Biochemist: The target is very-long-chain (3R)-3-hydroxyacyl-CoA dehydratase from Rhodosorus marinus: MKLAKAYLFLYNTAVAIGWSFVLGNLIWGICTNDLWSTVEWSLKTSQTVAVLEVLHALLGVVRTNVFSTFVQVSSRIYILWVVADPFHYVVGKFLAFETMVLAWSLTEIPRYAYFAIGQVQKPPKWMTWLRYSSFIPLYPVGAASEAACLYAVLPLIKETRPYSIYMPNTLNFALDSYFTSICSLLVYIPGLPFMYSHMISQRAKYVKPAEPSSVSATKKVD

The starting binder is a nanobody: EVQLVESGGGLVQAGGSLRLSCAASGFTDELLAMYWYRQAPGKEREWVAAIPDDGRTHYADSVKGRFTISRDNSKNTVYLQMNSLKPEDTAVYYCNVVLLPSRLGFKMYWGQGTQVTVSS

Predicted starting complex, target first:
Amino acid sequence: MKLAKAYLFLYNTAVAIGWSFVLGNLIWGICTNDLWSTVEWSLKTSQTVAVLEVLHALLGVVRTNVFSTFVQVSSRIYILWVVADPFHYVVGKFLAFETMVLAWSLTEIPRYAYFAIGQVQKPPKWMTWLRYSSFIPLYPVGAASEAACLYAVLPLIKETRPYSIYMPNTLNFALDSYFTSICSLLVYIPGLPFMYSHMISQRAKYVKPAEPSSVSATKKVD
Amino acid sequence: EVQLVESGGGLVQAGGSLRLSCAASGFTDELLAMYWYRQAPGKEREWVAAIPDDGRTHYADSVKGRFTISRDNSKNTVYLQMNSLKPEDTAVYYCNVVLLPSRLGFKMYWGQGTQVTVSS
Repeated sequence: MKLAKAYLFLYNTAVAIGWSFVLGNLIWGICTNDLWSTVEWSLKTSQTVAVLEVLHALLGVVRTNVFSTFVQVSSRIYILWVVADPFHYVVGKFLAFETMVLAWSLTEIPRYAYFAIGQVQKPPKWMTWLRYSSFIPLYPVGAASEAACLYAVLPLIKETRPYSIYMPNTLNFALDSYFTSICSLLVYIPGLPFMYSHMISQRAKYVKPAEPSSVSATKKVD
Repeated sequence: EVQLVESGGGLVQAGGSLRLSCAASGFTDELLAMYWYRQAPGKEREWVAAIPDDGRTHYADSVKGRFTISRDNSKNTVYLQMNSLKPEDTAVYYCNVVLLPSRLGFKMYWGQGTQVTVSS
């Protein structure tokens, strides 16, 4: 009970700090024209630790939809580890990579700060507004940037097939990184309007004009 | 016009060595990476080795420890040193280059291929 709140406070605070480093390293890397090497470690660490949030949802530590958490985390993990990392010498030079990391960091810093503060007090109204309103420009920019990075490196993925599993088991022959990349890109078509509609719904719920009077810290988890 | 000229292929006995080279010309765009691929008769083309502009070398598992990729940036030339050759290495070897014409995308160009035959 109290231990879980202390853990979530520390977790969300640490990750908010991590994304702040990502943003700072992004700006520095752009200014010095050495983006990937400057941002790589903070980006990989901050984004990869989000896998724990799927576990938090599975174990009931945070009351949120496990499926939507899994989809969100896995799509970013895929972009980072299958698209950006193996082909960083190309992707790190894309404008879409810069806009992707910018959208990610600008989204995640307020989100984790909001949830961290929510463990110890009711977040201020301006933080609630920011948490549930920032997606309006940032989600389209982020999703388009992710899709652009993936689409642009598809020819390289087709020819090199990173992280593909070609085992003597017929089920494993289906785990081709080119095939999974095509599937991932196609999921953006229905997934983007679905998730955006969901976030509009959540915004209407938590951002007045009819302020929710029944709000507790546990109800604002997400 | 981008042109890739491969050379160094031929016939060699199993256990022997060959050195392939590929010279790229006809472009002003940034050269991001150079690759070697191979295609055995009746099989799909497969990746062999890569050398991006950071100089880190990458190899397919089937050739790791036997093949060495290198590049000479002053000549825009990539080399593939193939040692301890096996009959299953017999294929047409293709050079591939990745150019960055803009920050919005890249382009890949392929050479014509050079035949490598390893006799038992």

Where do they meet?

Structural biologist: Every structure and binding outcome here is computed, not measured. The nanobody covers target Y89, the hydrophobic V90, F94, L95, A152 and L156, and the charged K93, E98 and E159. Numbering runs sequentially along each chain, not by an antibody scheme.

Biochemist: The first design edits the binder with E30→D, R56→T, L100→F and G105→K. What happens?

Structural biologist: E30 forms a salt bridge with target K93, L100 lies against that lysine, G105 grazes target F94, and R56 has no steady partner. Predicted affinity falls sharply. The nanobody cannot be placed with confidence, so contacts cannot explain why.

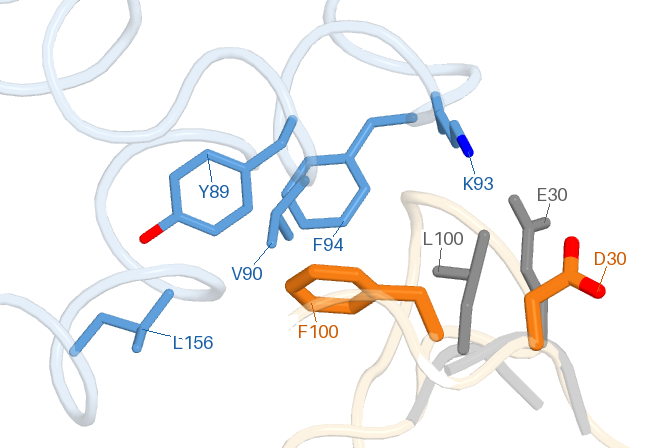
L100→F and E30→D near target K93 and F94, overlaid on the earlier pose, with old side chains gray, new ones orange and target residues blue. The close-ups each come from a single predicted structure, whose polar contacts are dashed; the discussion ignores those that don't recur across predictions.

Biochemist: Back on the starting sequence, what about L32→I, P52→A, L100→N and F106→L?

Structural biologist: L32 touches target V90 and K93, P52 meets Y89, and L100 meets K93. F106 nestles among target V90, F94, A152, V153 and L156. The set is predicted to be very harmful. No reliable pose emerges, perhaps because so much nonpolar packing changes together.

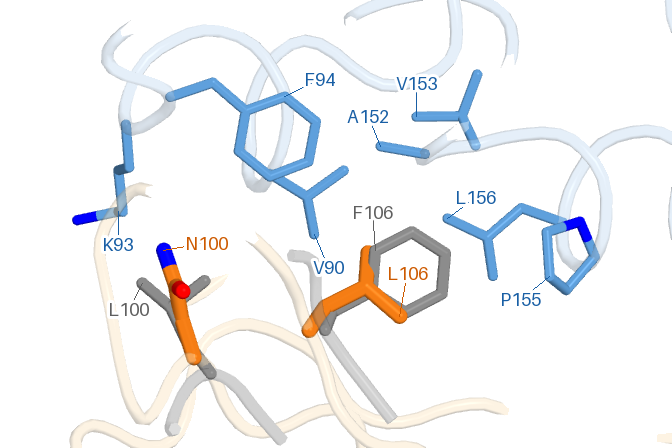
F106→L and L100→N with target V90, K93, F94 and L156.

Biochemist: And E30→F, A33→G, Y35→F and D54→E?

Structural biologist: In CDR1, E30 pairs with target K93, A33 rests on Y89, and Y35 hydrogen-bonds to Y89 while touching L156. D54 brushes target H88. Predicted affinity falls. F35 only skims Y89 and the other three lack steady partners, losses that new contacts elsewhere apparently cannot offset.

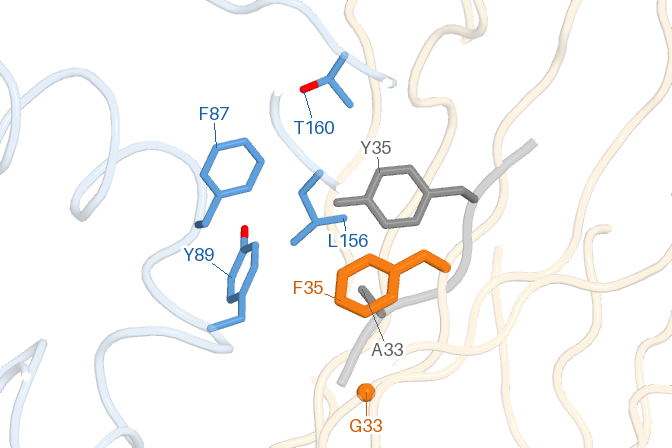
Y35→F and A33→G beside target Y89 and L156.

Biochemist: Suppose Y35→F comes with R103→H instead.

Structural biologist: Y35 bonds to target Y89, while R103 in CDR3 has a backbone hydrogen bond with target L95 and a salt bridge with E98. This pair is predicted to be harmful. F35 still packs but lacks the bonding hydroxyl. H103 bonds to the backbones of target L95 and K93 but loses E98. Either missing polar contact could matter.

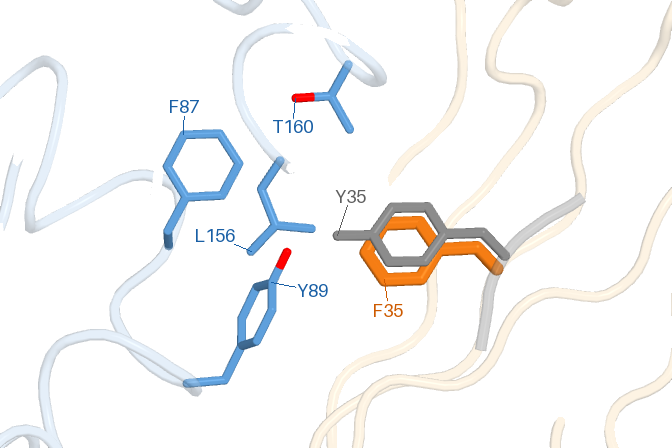
Y35→F among target F87, Y89, L156 and T160.

Biochemist: What do L32→Y and G105→A do?

Structural biologist: L32 sits against target V90 and K93, and G105 grazes F94. Predicted affinity falls. A105 changes little, while Y32 bonds to the backbone of target Y89. Its bulk may shift CDR1, since binder E30 loses its salt bridge, A33 its packing and Y35 its hydrogen bond.

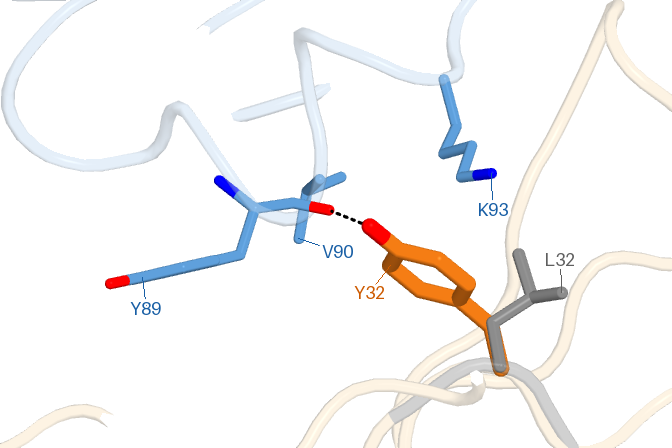
L32→Y near target Y89, V90 and K93, with the old binder overlaid on the new pose.

Biochemist: How about P52→V, D53→N, L100→F and G105→K?

Structural biologist: P52 touches target Y89, D53 and L100 engage K93, and G105 skims F94. The combination is predicted to be harmless, but brings no gain and is not kept. V52 retains Y89, N53 gives up a salt bridge, and F100 covers both K93 and F94, possibly compensating. Evidently F100 and K105 can be accommodated, despite the first design.

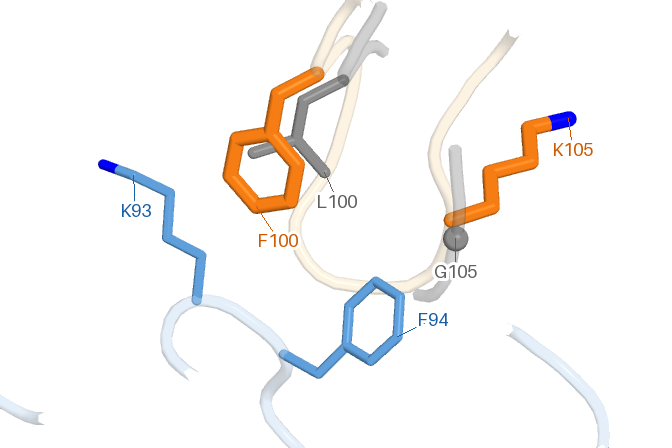
L100→F and G105→K beside target K93 and F94.

Biochemist: Next, Y35→N, L100→Q, R103→K and F106→A?

Structural biologist: The old residues contact target Y89, K93, E98 and the hydrophobic patch around F94, respectively. The edits are predicted to be harmful. Q100 and K103 keep those partners, though K103 lacks the backbone bond to target L95. N35 loses contact and A106 scarcely reaches target V90, so removing two aromatic rings is a likely cost.

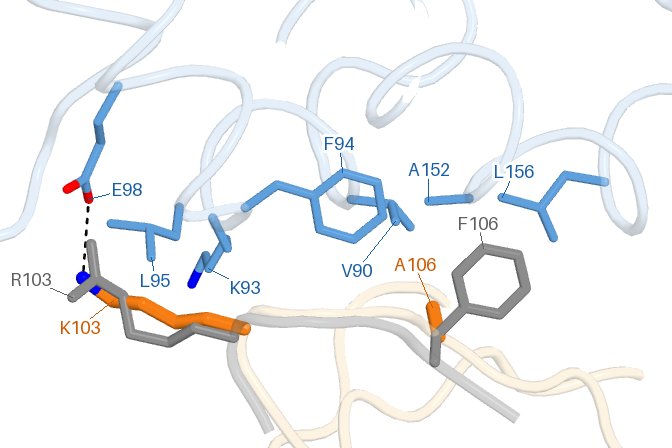
F106→A and R103→K with target V90, F94, L95 and E98.

Biochemist: And D54→N with G105→V?

Structural biologist: D54 lightly touches target H88, as G105 does F94. Predicted affinity falls. N54 has no steady partner and V105 still only brushes F94, so the contacts offer little explanation.

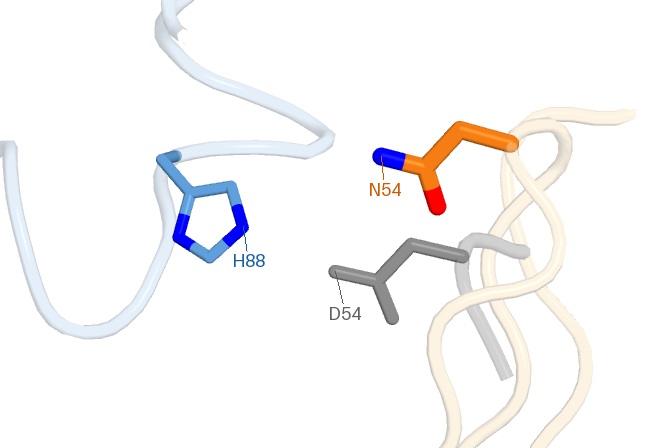
D54→N near target H88.

Biochemist: What of Y35→R, R56→K, R103→K and F106→Y?

Structural biologist: Y35 bonds to target Y89, R56 is unengaged, R103 holds target L95 and E98, and F106 occupies the hydrophobic patch. Predicted affinity rises, and this becomes the working design. R35 forms a salt bridge with target E159, which also accepts a hydrogen bond from binder Y37. K56 stays free, and K103 keeps both L95 and E98. Y106 preserves aromatic packing and bonds to the backbone of target A152. The new polar contacts plausibly help, though no edit can be credited alone.

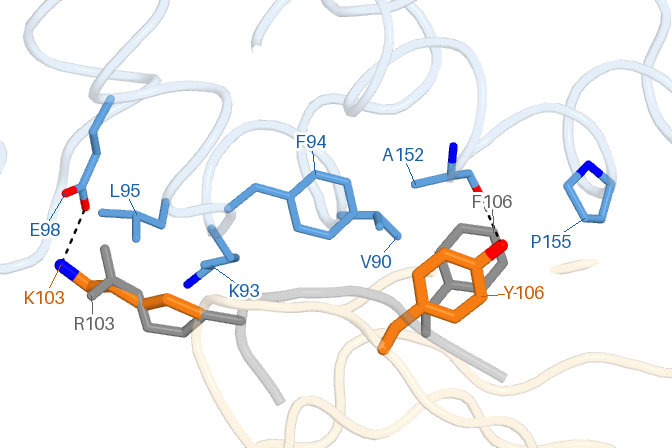
F106→Y and R103→K with target F94, L95, E98 and A152.

Biochemist: From there, H58→D and V98→I?

Structural biologist: Neither H58 in CDR2 nor V98 in CDR3 touches the target steadily. The pair is predicted to be helpful, and both edits carry forward. The larger I98 reaches target V90, probably extending the hydrophobic contact. D58 has no steady partner here, but its contribution cannot be excluded.

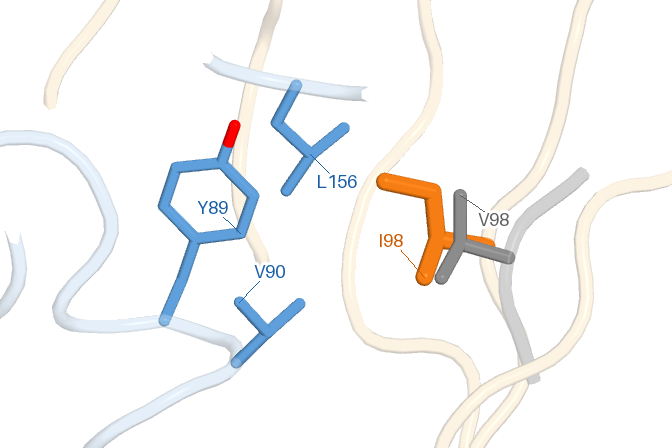
V98→I beside target Y89, V90 and L156.

Biochemist: What happens with K103→I and Y106→I?

Structural biologist: K103 holds target L95 and E98, while Y106 spans the hydrophobic patch and bonds to A152. Predicted affinity falls steeply. I103 still touches L95, and I106 target V90 and F94, but the salt bridge and both bonds to the target backbone disappear. Hydrophobic contact alone seems insufficient for this pair.

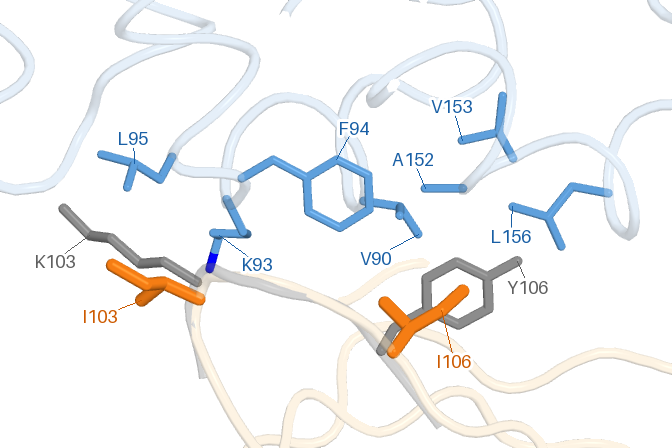
Y106→I and K103→I among target V90, F94, L95 and A152.

Biochemist: And R35→Y, K56→R, I98→V and K103→G?

Structural biologist: R35 pairs with target E159, K56 now skims E40 and H88, I98 meets V90, and K103 grips L95 and E98. This set is predicted to be very harmful. Y35 and R56 hydrogen-bond to target Y89 and H88, but V98 makes only glancing contact and G103 loses both partners. Giving up two salt bridges and a backbone bond probably outweighs the gains.

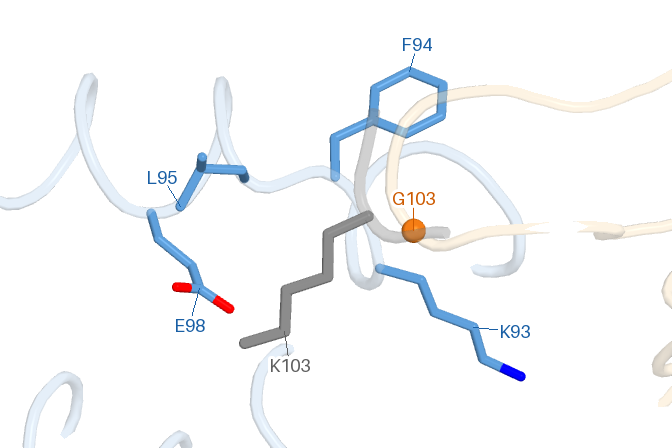
K103→G near target K93, L95 and E98.

Biochemist: What if R35→Y comes with just K103→R?

Structural biologist: R35 and K103 pair with target E159 and E98. Predicted affinity falls. R103 keeps the salt bridge and backbone bond, whereas Y35 trades E159 for target Y89, and binder Y37 loses its bond to E159. That suggests position 35 is responsible, without isolating it, even though binder R45 picks up E159.

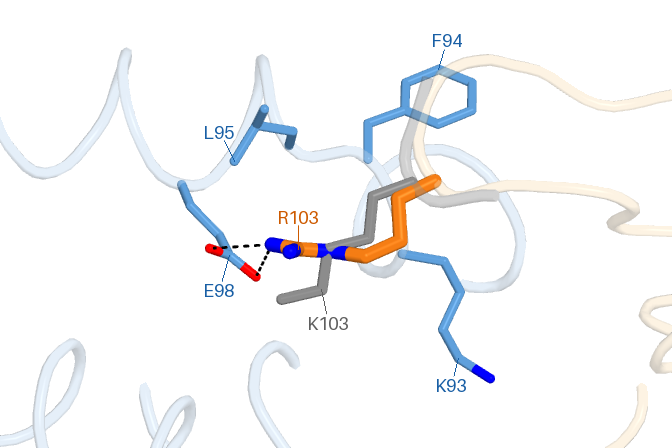
K103→R beside target F94, L95 and E98.

Biochemist: How do L32→D and M108→R fare?

Structural biologist: L32 rests on target V90 and K93, and M108 on L156. Predicted affinity is about unchanged, so the working design stays. D32 forms a salt bridge with target K93, and R108 with E159. Binder E30 loses its own bridge to K93, so this may be an exchange of similar contacts.

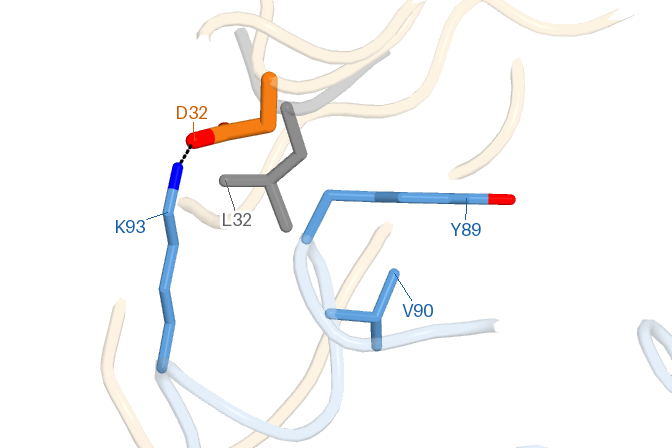
L32→D with target Y89, V90 and K93.

Biochemist: And L32→D and M108→R together with P52→A and D54→Y?

Structural biologist: L32 and M108 pack as before. In CDR2, P52 touches target Y89 and D54 now hydrogen-bonds to H88. Predicted affinity rises, and all four join the working design. D32 and R108 form their salt bridges again. Y54 keeps the bond to H88 and lays its ring against target W36 and H88. A52 makes little contact, while binder R35 and A50 settle against Y89. Comparison with the previous design points to the CDR2 pair, plausibly through the added aromatic surface.

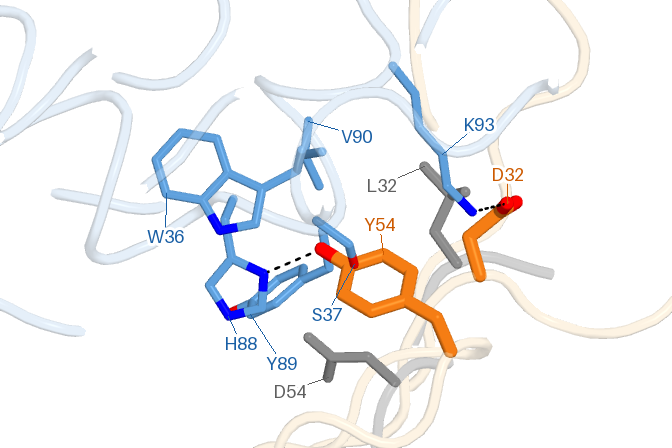
D54→Y and L32→D with target W36, H88, Y89 and K93.

Biochemist: What about R35→Y and Y106→F?

Structural biologist: R35 contacts target Y89 and E159, and Y106 bonds to A152 within the hydrophobic patch. Together the edits are predicted to be very harmful. Y35 bonds to Y89 but cannot replace the salt bridge. F106, without a hydroxyl, loses the bond to A152 and packs only against target F94 and L156. Binder Y54 also leaves target W36, so the cost may be spread across the interface.

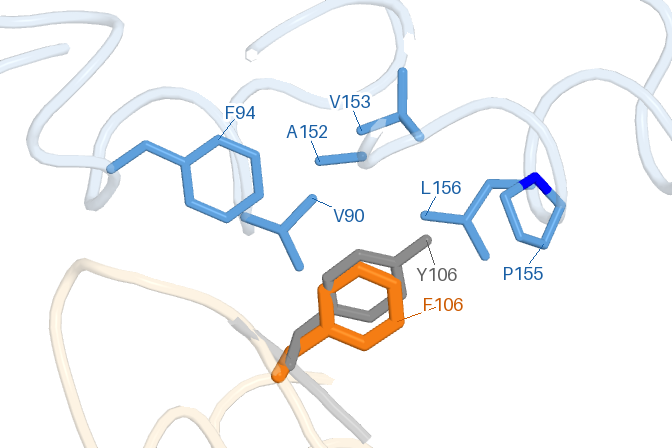
Y106→F among target V90, F94, A152 and L156.

Biochemist: And D32→L with L104→I?

Structural biologist: D32 pairs with target K93, and L104 leans on L95. Predicted affinity falls. L32 packs against target V90 and K93, and binder E30 resumes its salt bridge. However, I104 loses contact, and neighbouring binder L100 and K103 lose some packing. Branching close to the backbone may unsettle CDR3, though either edit could contribute.

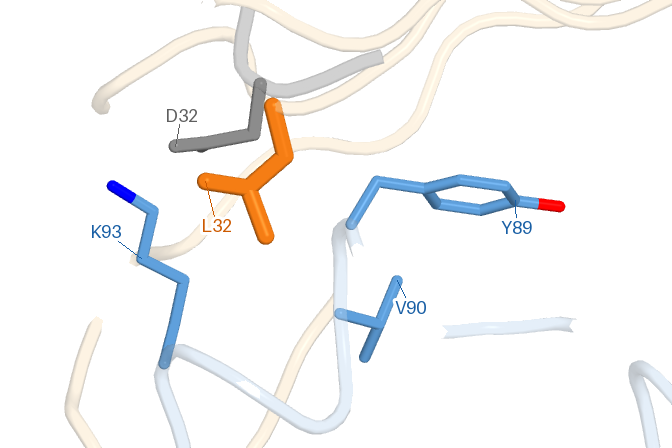
D32→L beside target Y89, V90 and K93.

Biochemist: Which design is best overall?

Structural biologist: The one carrying L32→D, Y35→R, P52→A, D54→Y, R56→K, H58→D, V98→I, R103→K, F106→Y and M108→R. Its modelled interface is confident, and its predicted affinity is far above the start's: EVQLVESGGGLVQAGGSLRLSCAASGFTDELDAMRWYRQAPGKEREWVAAIADYGKTDYADSVKGRFTISRDNSKNTVYLQMNSLKPEDTAVYYCNVILLPSKLGYKRYWGQGTQVTVSS

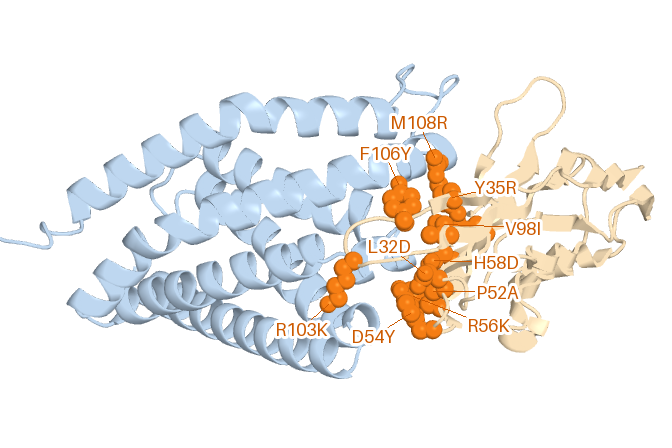
The whole final complex, with the target pale blue, the binder pale orange and side chains that differ from the start as orange spheres.

Biochemist: So what does this target want from a binder?

Structural biologist: The predictions favor a hydrophobic centre ringed by complementary charges. Binder I98, L100 and Y106 cover target V90, F94 and L156, with the tyrosine also bonding to the backbone of A152. Binder L104 rests on target L95, and aromatic Y54 reaches W36 and H88.

Around these, they favor acidic side chains at binder 32 and 53 facing target K93, and arginines at 35 and 108 facing E159. Binder 103 suits a long, positive side chain that reaches target E98 while its backbone bonds to L95.

They disfavor designs that remove the ring at binder 106 or the charge at 103, return 35 to tyrosine, or put a bulky tyrosine at 32. Because the edits came in groups, each of these preferences remains an inference.